Engineer: The target is a biotin/lipoyl-containing protein from Bacillaceae: VSTLDTATFLYGMRLGEEIEVEIEKGKTLIVKLVSIGQPLADGTRVVYFELNGQSREVIIKDENIKSSVVSKVKADPKNKEQIGATMPGTVIRVVVEKGDQVKQGDHLIITEAMKMETTVQAPFSGTIKDIYVKDGEAISTGDLLIEITK

The starting design is a 68-residue minibinder: HSKRRKRILYEILITEMLIKMAYIILYFRENPYASGYYSRYQIRRRLQSVVKEGAKEIEKVLDDDDDD

The two are predicted to dock like this:
Amino acid sequence: VSTLDTATFLYGMRLGEEIEVEIEKGKTLIVKLVSIGQPLADGTRVVYFELNGQSREVIIKDENIKSSVVSKVKADPKNKEQIGATMPGTVIRVVVEKGDQVKQGDHLIITEAMKMETTVQAPFSGTIKDIYVKDGEAISTGDLLIEITK
Amino acid sequence: HSKRRKRILYEILITEMLIKMAYIILYFRENPYASGYYSRYQIRRRLQSVVKEGAKEIEKVLDDDDDD
Repeated sequence: VSTLDTATFLYGMRLGEEIEVEIEKGKTLIVKLVSIGQPLADGTRVVYFELNGQSREVIIKDENIKSSVVSKVKADPKNKEQIGATMPGTVIRVVVEKGDQVKQGDHLIITEAMKMETTVQAPFSGTIKDIYVKDGEAISTGDLLIEITK
Repeated sequence: HSKRRKRILYEILITEMLIKMAYIILYFRENPYASGYYSRYQIRRRLQSVVKEGAKEIEKVLDDDDDD
């Protein structure tokens, strides 16, 4: 049967929807999304499925969800044009835009770590080529933030 | 030992498939900007692809050249 189409195209996979896949002739795997649990204190969630009518649960980490779909690229320490985060924190504000001319020492990004504001400064003069972070985004040491072309 | 080993591998492969599906489902449900960027058809096709790939791996574990 060529119908992925027993499910609606309107909302992707909703609670109670099924995906049916033929494993081999006469053998079918039916996966149903049953429910999504509340976040737990350790940052995990339980997702409940039924596999051919049999209950199955998986435990996942919310932070890994973002990493699995949208990977954070680390700055190459050998590439001086790639500006990386020096410590973990949260971006408060990106103060430059793509195409801006900057001088050595100019502030590029204001970050917060442990209730202290810090700034990421241009290590040399150049033009902002690309910006890889947004206001409010969590960052970790080594994350690629900005690329500057000399 | 062989029969138990196949059962364990089957359970591992099922769990891995379901984990991949759960990551995709939660990412798009919890990230409104990302869900607005991708159509619902693209999300569902990705989920179907995960199930198809998982099923192929499960079939290899269960297959003895002949599936009597």

How does it sit?

Analyst: All structures and binding outcomes here are computed, not measured. The binder's first helix lays Leu18, Met21, Ala22, Ile25 and Leu26 across a hydrophobic sheet that includes target Val47, Phe49 and Ile60. Its third helix runs along target Ile19, Val21 and Ile23. Each step modifies the best binder so far, the parent sequence.

Engineer: Would Leu18Gln with Ala22Lys likely compromise the binder's hold?

Analyst: Yes, likely severely. Both first-helix residues originally touch target Phe49, and no reliable pose emerges afterward. Burying polar or charged groups there is probably costly.

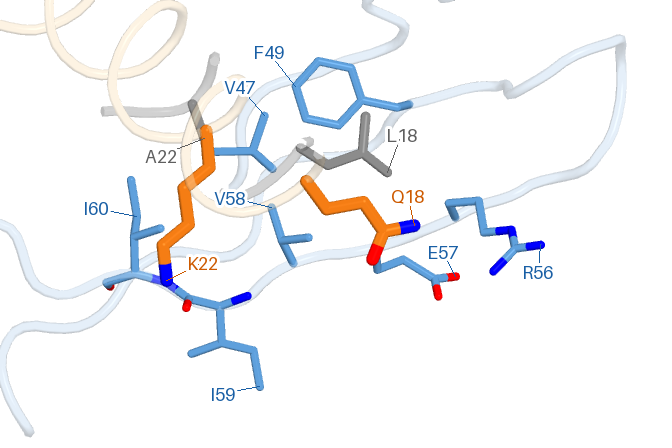
Leu18Gln and Ala22Lys overlaid on the parent pose near target Phe49, with old side chains gray, new ones orange and target residues blue. In every panel, a dashed line is a polar contact in that particular model; the discussion ignores those that don't recur across predictions.

Engineer: True or false: Ile19Thr with Arg40Tyr changes binding very little.

Analyst: True, as predicted. In the third helix, Tyr40 trades arginine's hydrogen bond to the target's Leu10 backbone for one to its Glu17. The pose shifts, and Thr19 only grazes target Val58, where isoleucine packed. Neither substitution is kept.

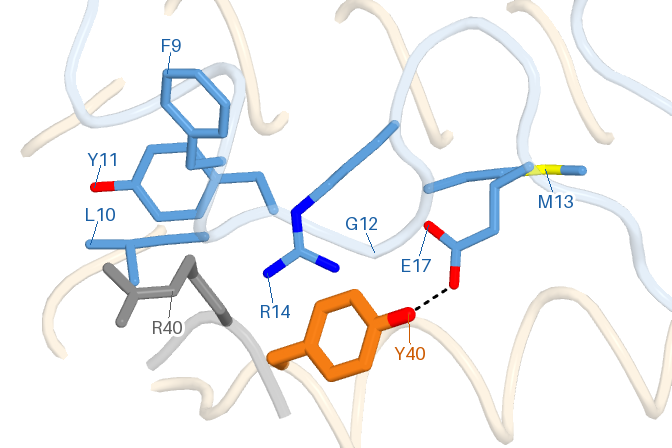
Arg40Tyr near target Leu10 and Glu17.

Engineer: Is the Ala22Ser, Glu59Gln variant a stronger or weaker binder?

Analyst: Neither; it is predicted about on par, so the parent stays. The small serine still meets target Val47 and Ile60, though not Phe49. Gln59 keeps target Ile23 and removes a negative charge near target Glu24.

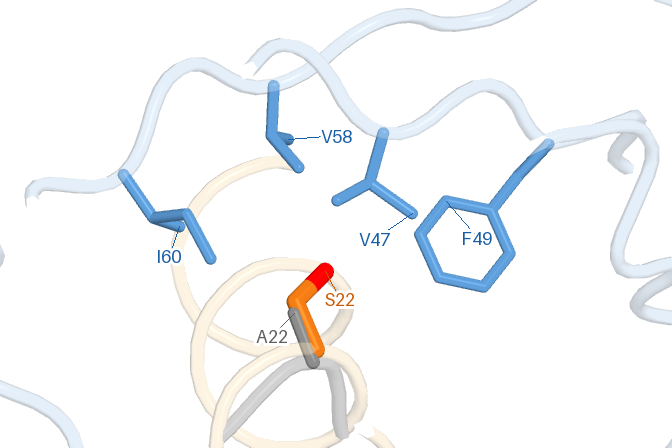
Ala22Ser near target Val47 and Ile60, with the old binder overlaid on the new pose.

Engineer: Is binding preserved, improved or reduced following Glu11Leu and Leu18Met?

Analyst: Greatly reduced in the prediction, with no dependable pose. Leucine cannot keep Glu11's salt bridge to target Arg56, and methionine may fit target Phe49 and Val58 less well than Leu18.

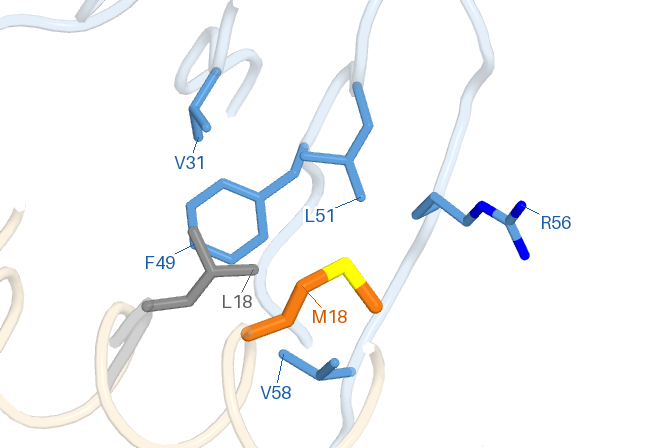
Leu18Met near target Phe49 and Arg56.

Engineer: Explain whether Leu18Met with Tyr23Phe gains or loses affinity.

Analyst: It loses predicted affinity. The pose shifts, with Met18 keeping target Phe49 and Val58 but leaving Arg56. Phe23 retains target Ile65 but loses Ile60 and Asn64. Either loss of packing could be responsible.

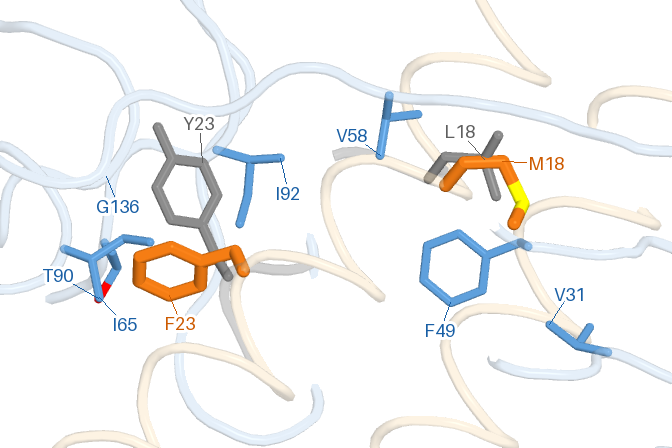
Leu18Met and Tyr23Phe near target Phe49 and Ile65, with the old binder overlaid on the new pose.

Engineer: Would Leu18Tyr, Leu26Asn, Tyr27Phe and Glu30Val compromise the hold?

Analyst: Yes, probably badly; no pose is trustworthy. The first helix gives up Glu30's salt bridge to target Arg45, turns polar against target Ile60 and adds bulk beside target Phe49. The blame cannot be divided.

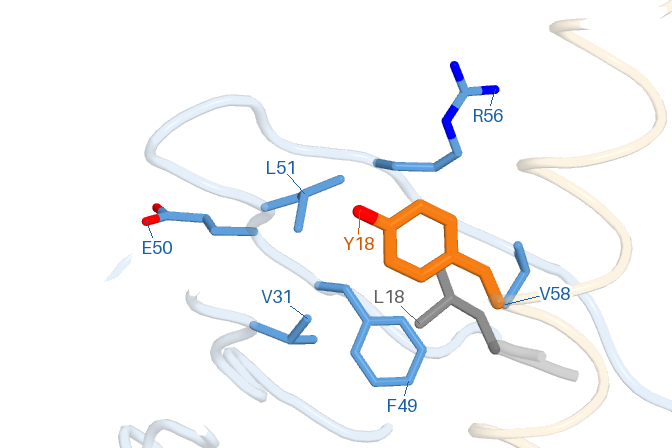
Leu18Tyr near target Phe49 and Val58.

Engineer: True or false: Ala22Phe with Glu30Val hardly changes binding.

Analyst: False; predicted binding deteriorates sharply, leaving no credible pose. Phenylalanine may overfill alanine's space among target Val47, Phe49 and Ile60, while valine again removes the bridge to target Arg45.

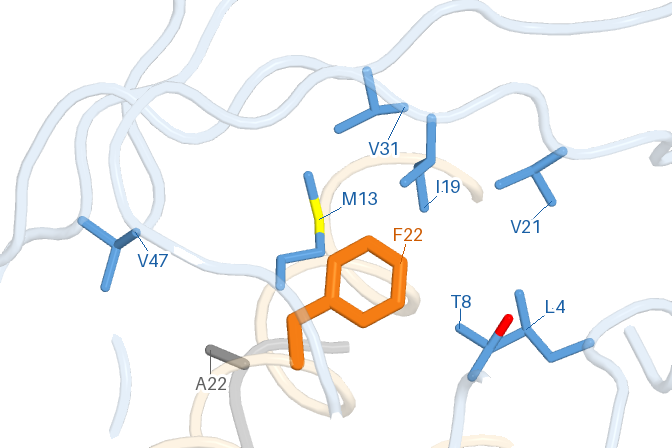
Ala22Phe with target Met13, Val31 and Val47.

Engineer: Do Glu11Leu's alternative, Glu11Tyr, and Leu26Trp, Tyr41Ala and Leu47Phe together make a stronger or weaker binder?

Analyst: Much weaker, as modelled, with no settled pose. The bridge to target Arg56 goes, as does the ring against target Phe9. The larger residues at 26 and 47 might also crowd target Ile60 and Met13.

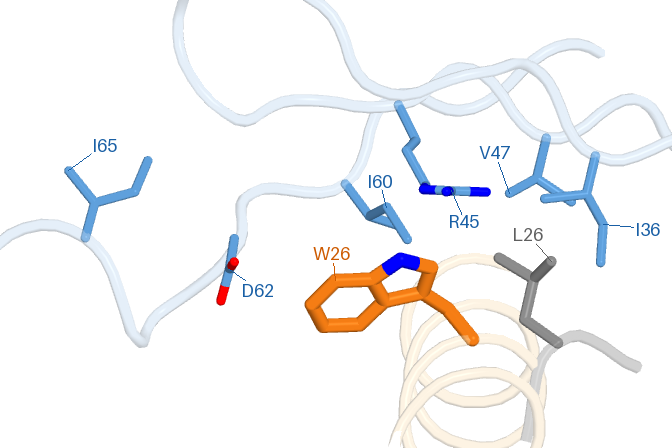
Leu26Trp near target Arg45 and Ile60.

Engineer: Is binding preserved, improved or reduced following Arg40Tyr and Gly54Ala?

Analyst: Improved in the prediction, and both join the parent sequence. Tyr40 again swaps target Leu10 for a hydrogen bond to Glu17, and the pose shifts. Position 54 has no stable target contact either way, but alanine may steady the third helix. Since Tyr40 brings no net gain alongside Thr19, its companion apparently matters.

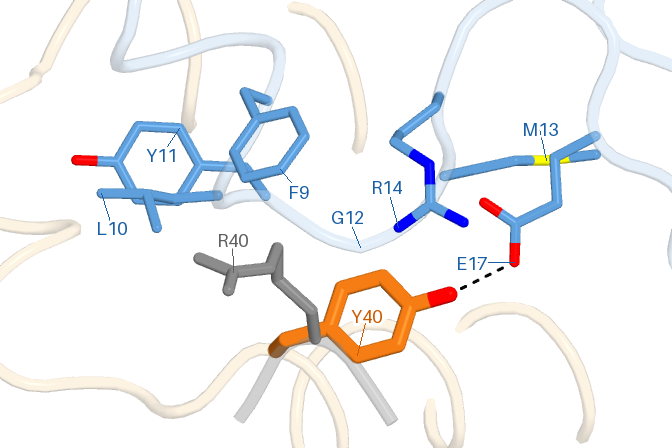
Arg40Tyr near target Tyr11, Gly12 and Glu17.

Engineer: Explain whether Tyr23Glu with Asp63His gains or loses affinity.

Analyst: It gains predicted affinity, and both are kept. His63 hydrogen-bonds to target Glu24, probably relieving aspartate's repulsion. Glu23 stays against target Ile60 but loses tyrosine's bond to the target's Lys61 backbone. Meanwhile, binder Tyr27 and Phe28 reach another patch, at target Pro88, Ala113 and Met116.

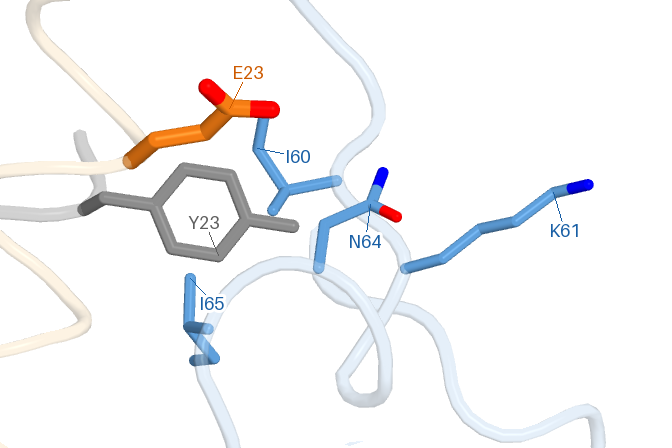
Tyr23Glu near target Ile60 and Lys61.

Engineer: Would Gln48Val with Glu59Lys compromise the hold?

Analyst: Unlikely; it probably stays the same, and the parent stands. These third-helix positions still touch target Ile19 and Ile23, respectively. Removing the like charge near target Glu24 brings no evident gain here.

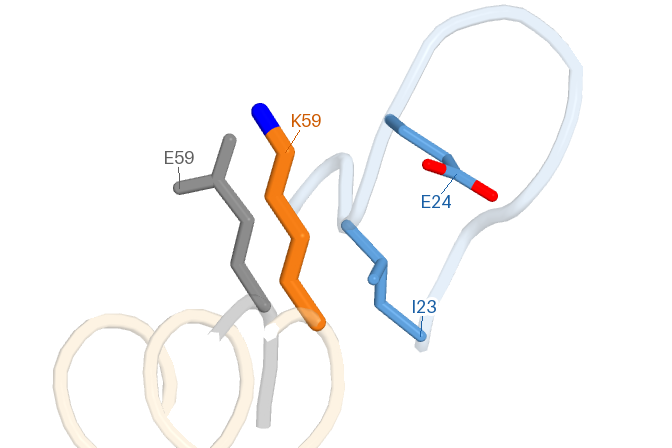
Glu59Lys near target Ile23 and Glu24.

Engineer: True or false: Leu26Glu with Tyr37Ser changes binding very little.

Analyst: False; computed binding deteriorates greatly. Glu26 gains a salt bridge to target Arg45 but loses target Val47 and Ile65. In the second helix, Ser37 gives up tyrosine's contacts with target Thr86 and Met87. The bridge apparently cannot repay the lost packing.

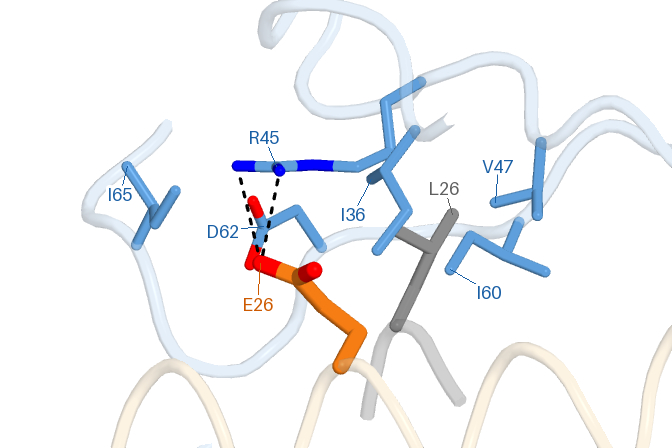
Leu26Glu near target Arg45 and Val47.

Engineer: Is the Arg46Tyr, Leu47Ile variant stronger or weaker?

Analyst: Far weaker, by prediction. Tyr46 meets target Lys72, abandoning arginine's hydrogen bond to the target's Met114 backbone, and position 47 moves from target Met13 to Gly12. Binder Tyr27 also loses its bond to target Pro88, suggesting that patch loosens.

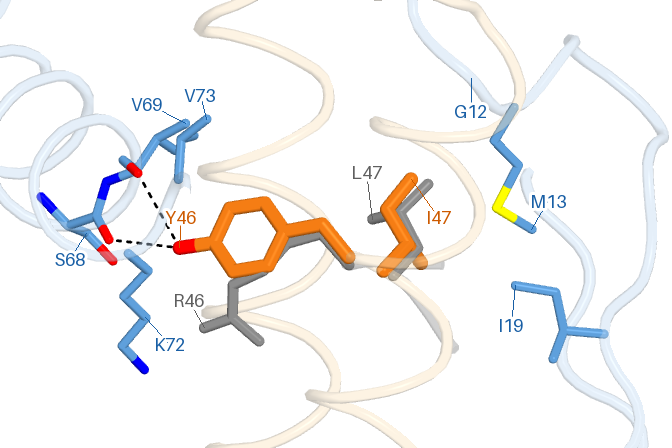
Arg46Tyr and Leu47Ile near target Gly12 and Lys72, with the old binder overlaid on the new pose.

Engineer: Is binding preserved, improved or reduced following Ser35Leu, Gln48Val, Glu59Lys and Asp64Ala?

Analyst: Improved, as modelled, and all four carry forward. In the second helix, Leu35 rests against target Leu10 and Tyr11, where serine only brushed Tyr11. Val48 and Lys59 keep their packing partners and were neutral as a pair. That points toward Leu35, although position 64, without lasting target contact, could help indirectly.

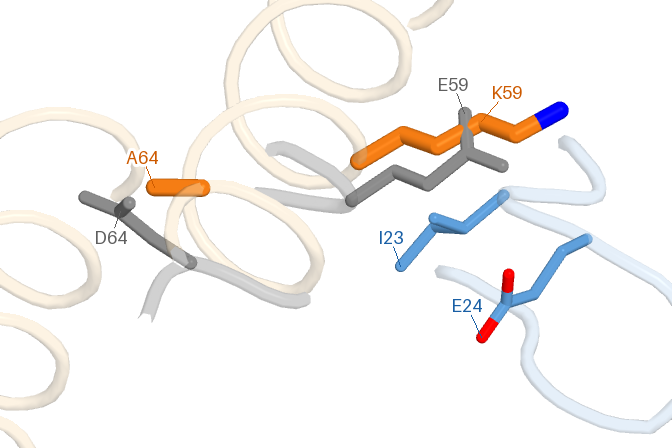
Glu59Lys and Asp64Ala with target Ile23 and Glu24.

Engineer: Explain whether Ile24Met, Leu26Lys, Tyr27Trp and Ile58Asp together gain or lose affinity.

Analyst: They lose a great deal of predicted affinity, leaving no convincing pose. Charges replace hydrophobic side chains facing target Val47 and Leu29, which is probably costly. The substitutions at 24 and 27 may also disturb packing against target Met114.

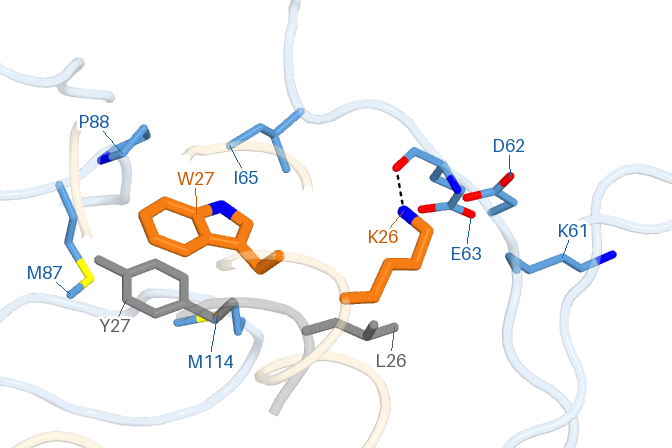
Leu26Lys and Tyr27Trp near target Ile65, Pro88 and Met114.

Engineer: Would Glu23Tyr with Gln42Lys compromise the hold?

Analyst: Yes, likely. Tyr23 adds target Asn64 and Ser68 to its contacts, but binder Tyr27 loses target Pro88 and Ala113. Lys42 drops a faint touch on target Met116. Together with the earlier Tyr23Glu step, this suggests glutamate helps Tyr27 settle.

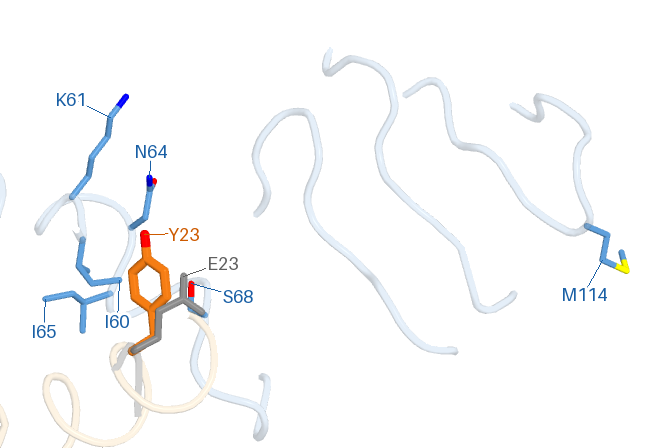
Glu23Tyr near target Ile60, Asn64 and Ser68.

Engineer: Which design is best overall?

Analyst: The one carrying Tyr23Glu, Ser35Leu, Arg40Tyr, Gln48Val, Gly54Ala, Glu59Lys, Asp63His and Asp64Ala. It is predicted to bind far better than the start, with a confidently modelled interface: HSKRRKRILYEILITEMLIKMAEIILYFRENPYALGYYSYYQIRRRLVSVVKEAAKEIKKVLHADDDD

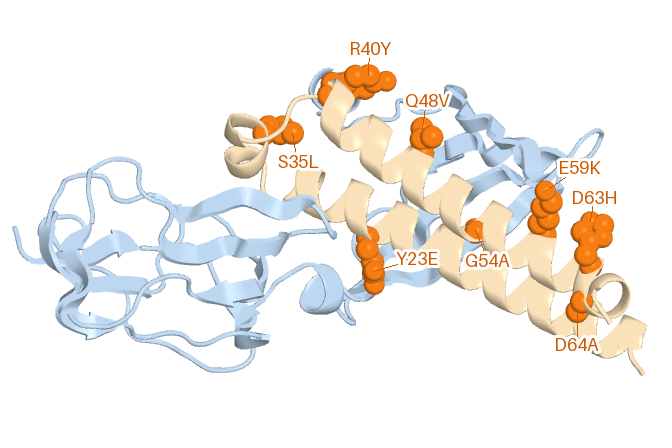
The final complex, with the target pale blue, the binder pale orange and changed side chains as orange spheres.

Engineer: What does this target want from a binder?

Analyst: The predictions favor a hydrophobic first-helix face over target Val47, Phe49 and Ile60: leucines at 18 and 26, Met21, Ile25 and a small residue at 22. Binder Glu11 and Glu30 flank it, bridging to target Arg56 and Arg45.

They also favor binder Tyr27, Tyr37 and Arg46 hydrogen-bonding to target Pro88, Thr86 and Met114, respectively, with glutamate at binder position 23. Elsewhere, Leu35 covers target Leu10 and Tyr11, while Tyr40 and His63 offer hydrogen bonds to target Glu17 and Glu24.

They disfavor replacing Leu18, adding charge or bulk at 22 or 26, and removing the flanking salt bridges. Because the substitutions come in groups, each single-position preference remains an inference.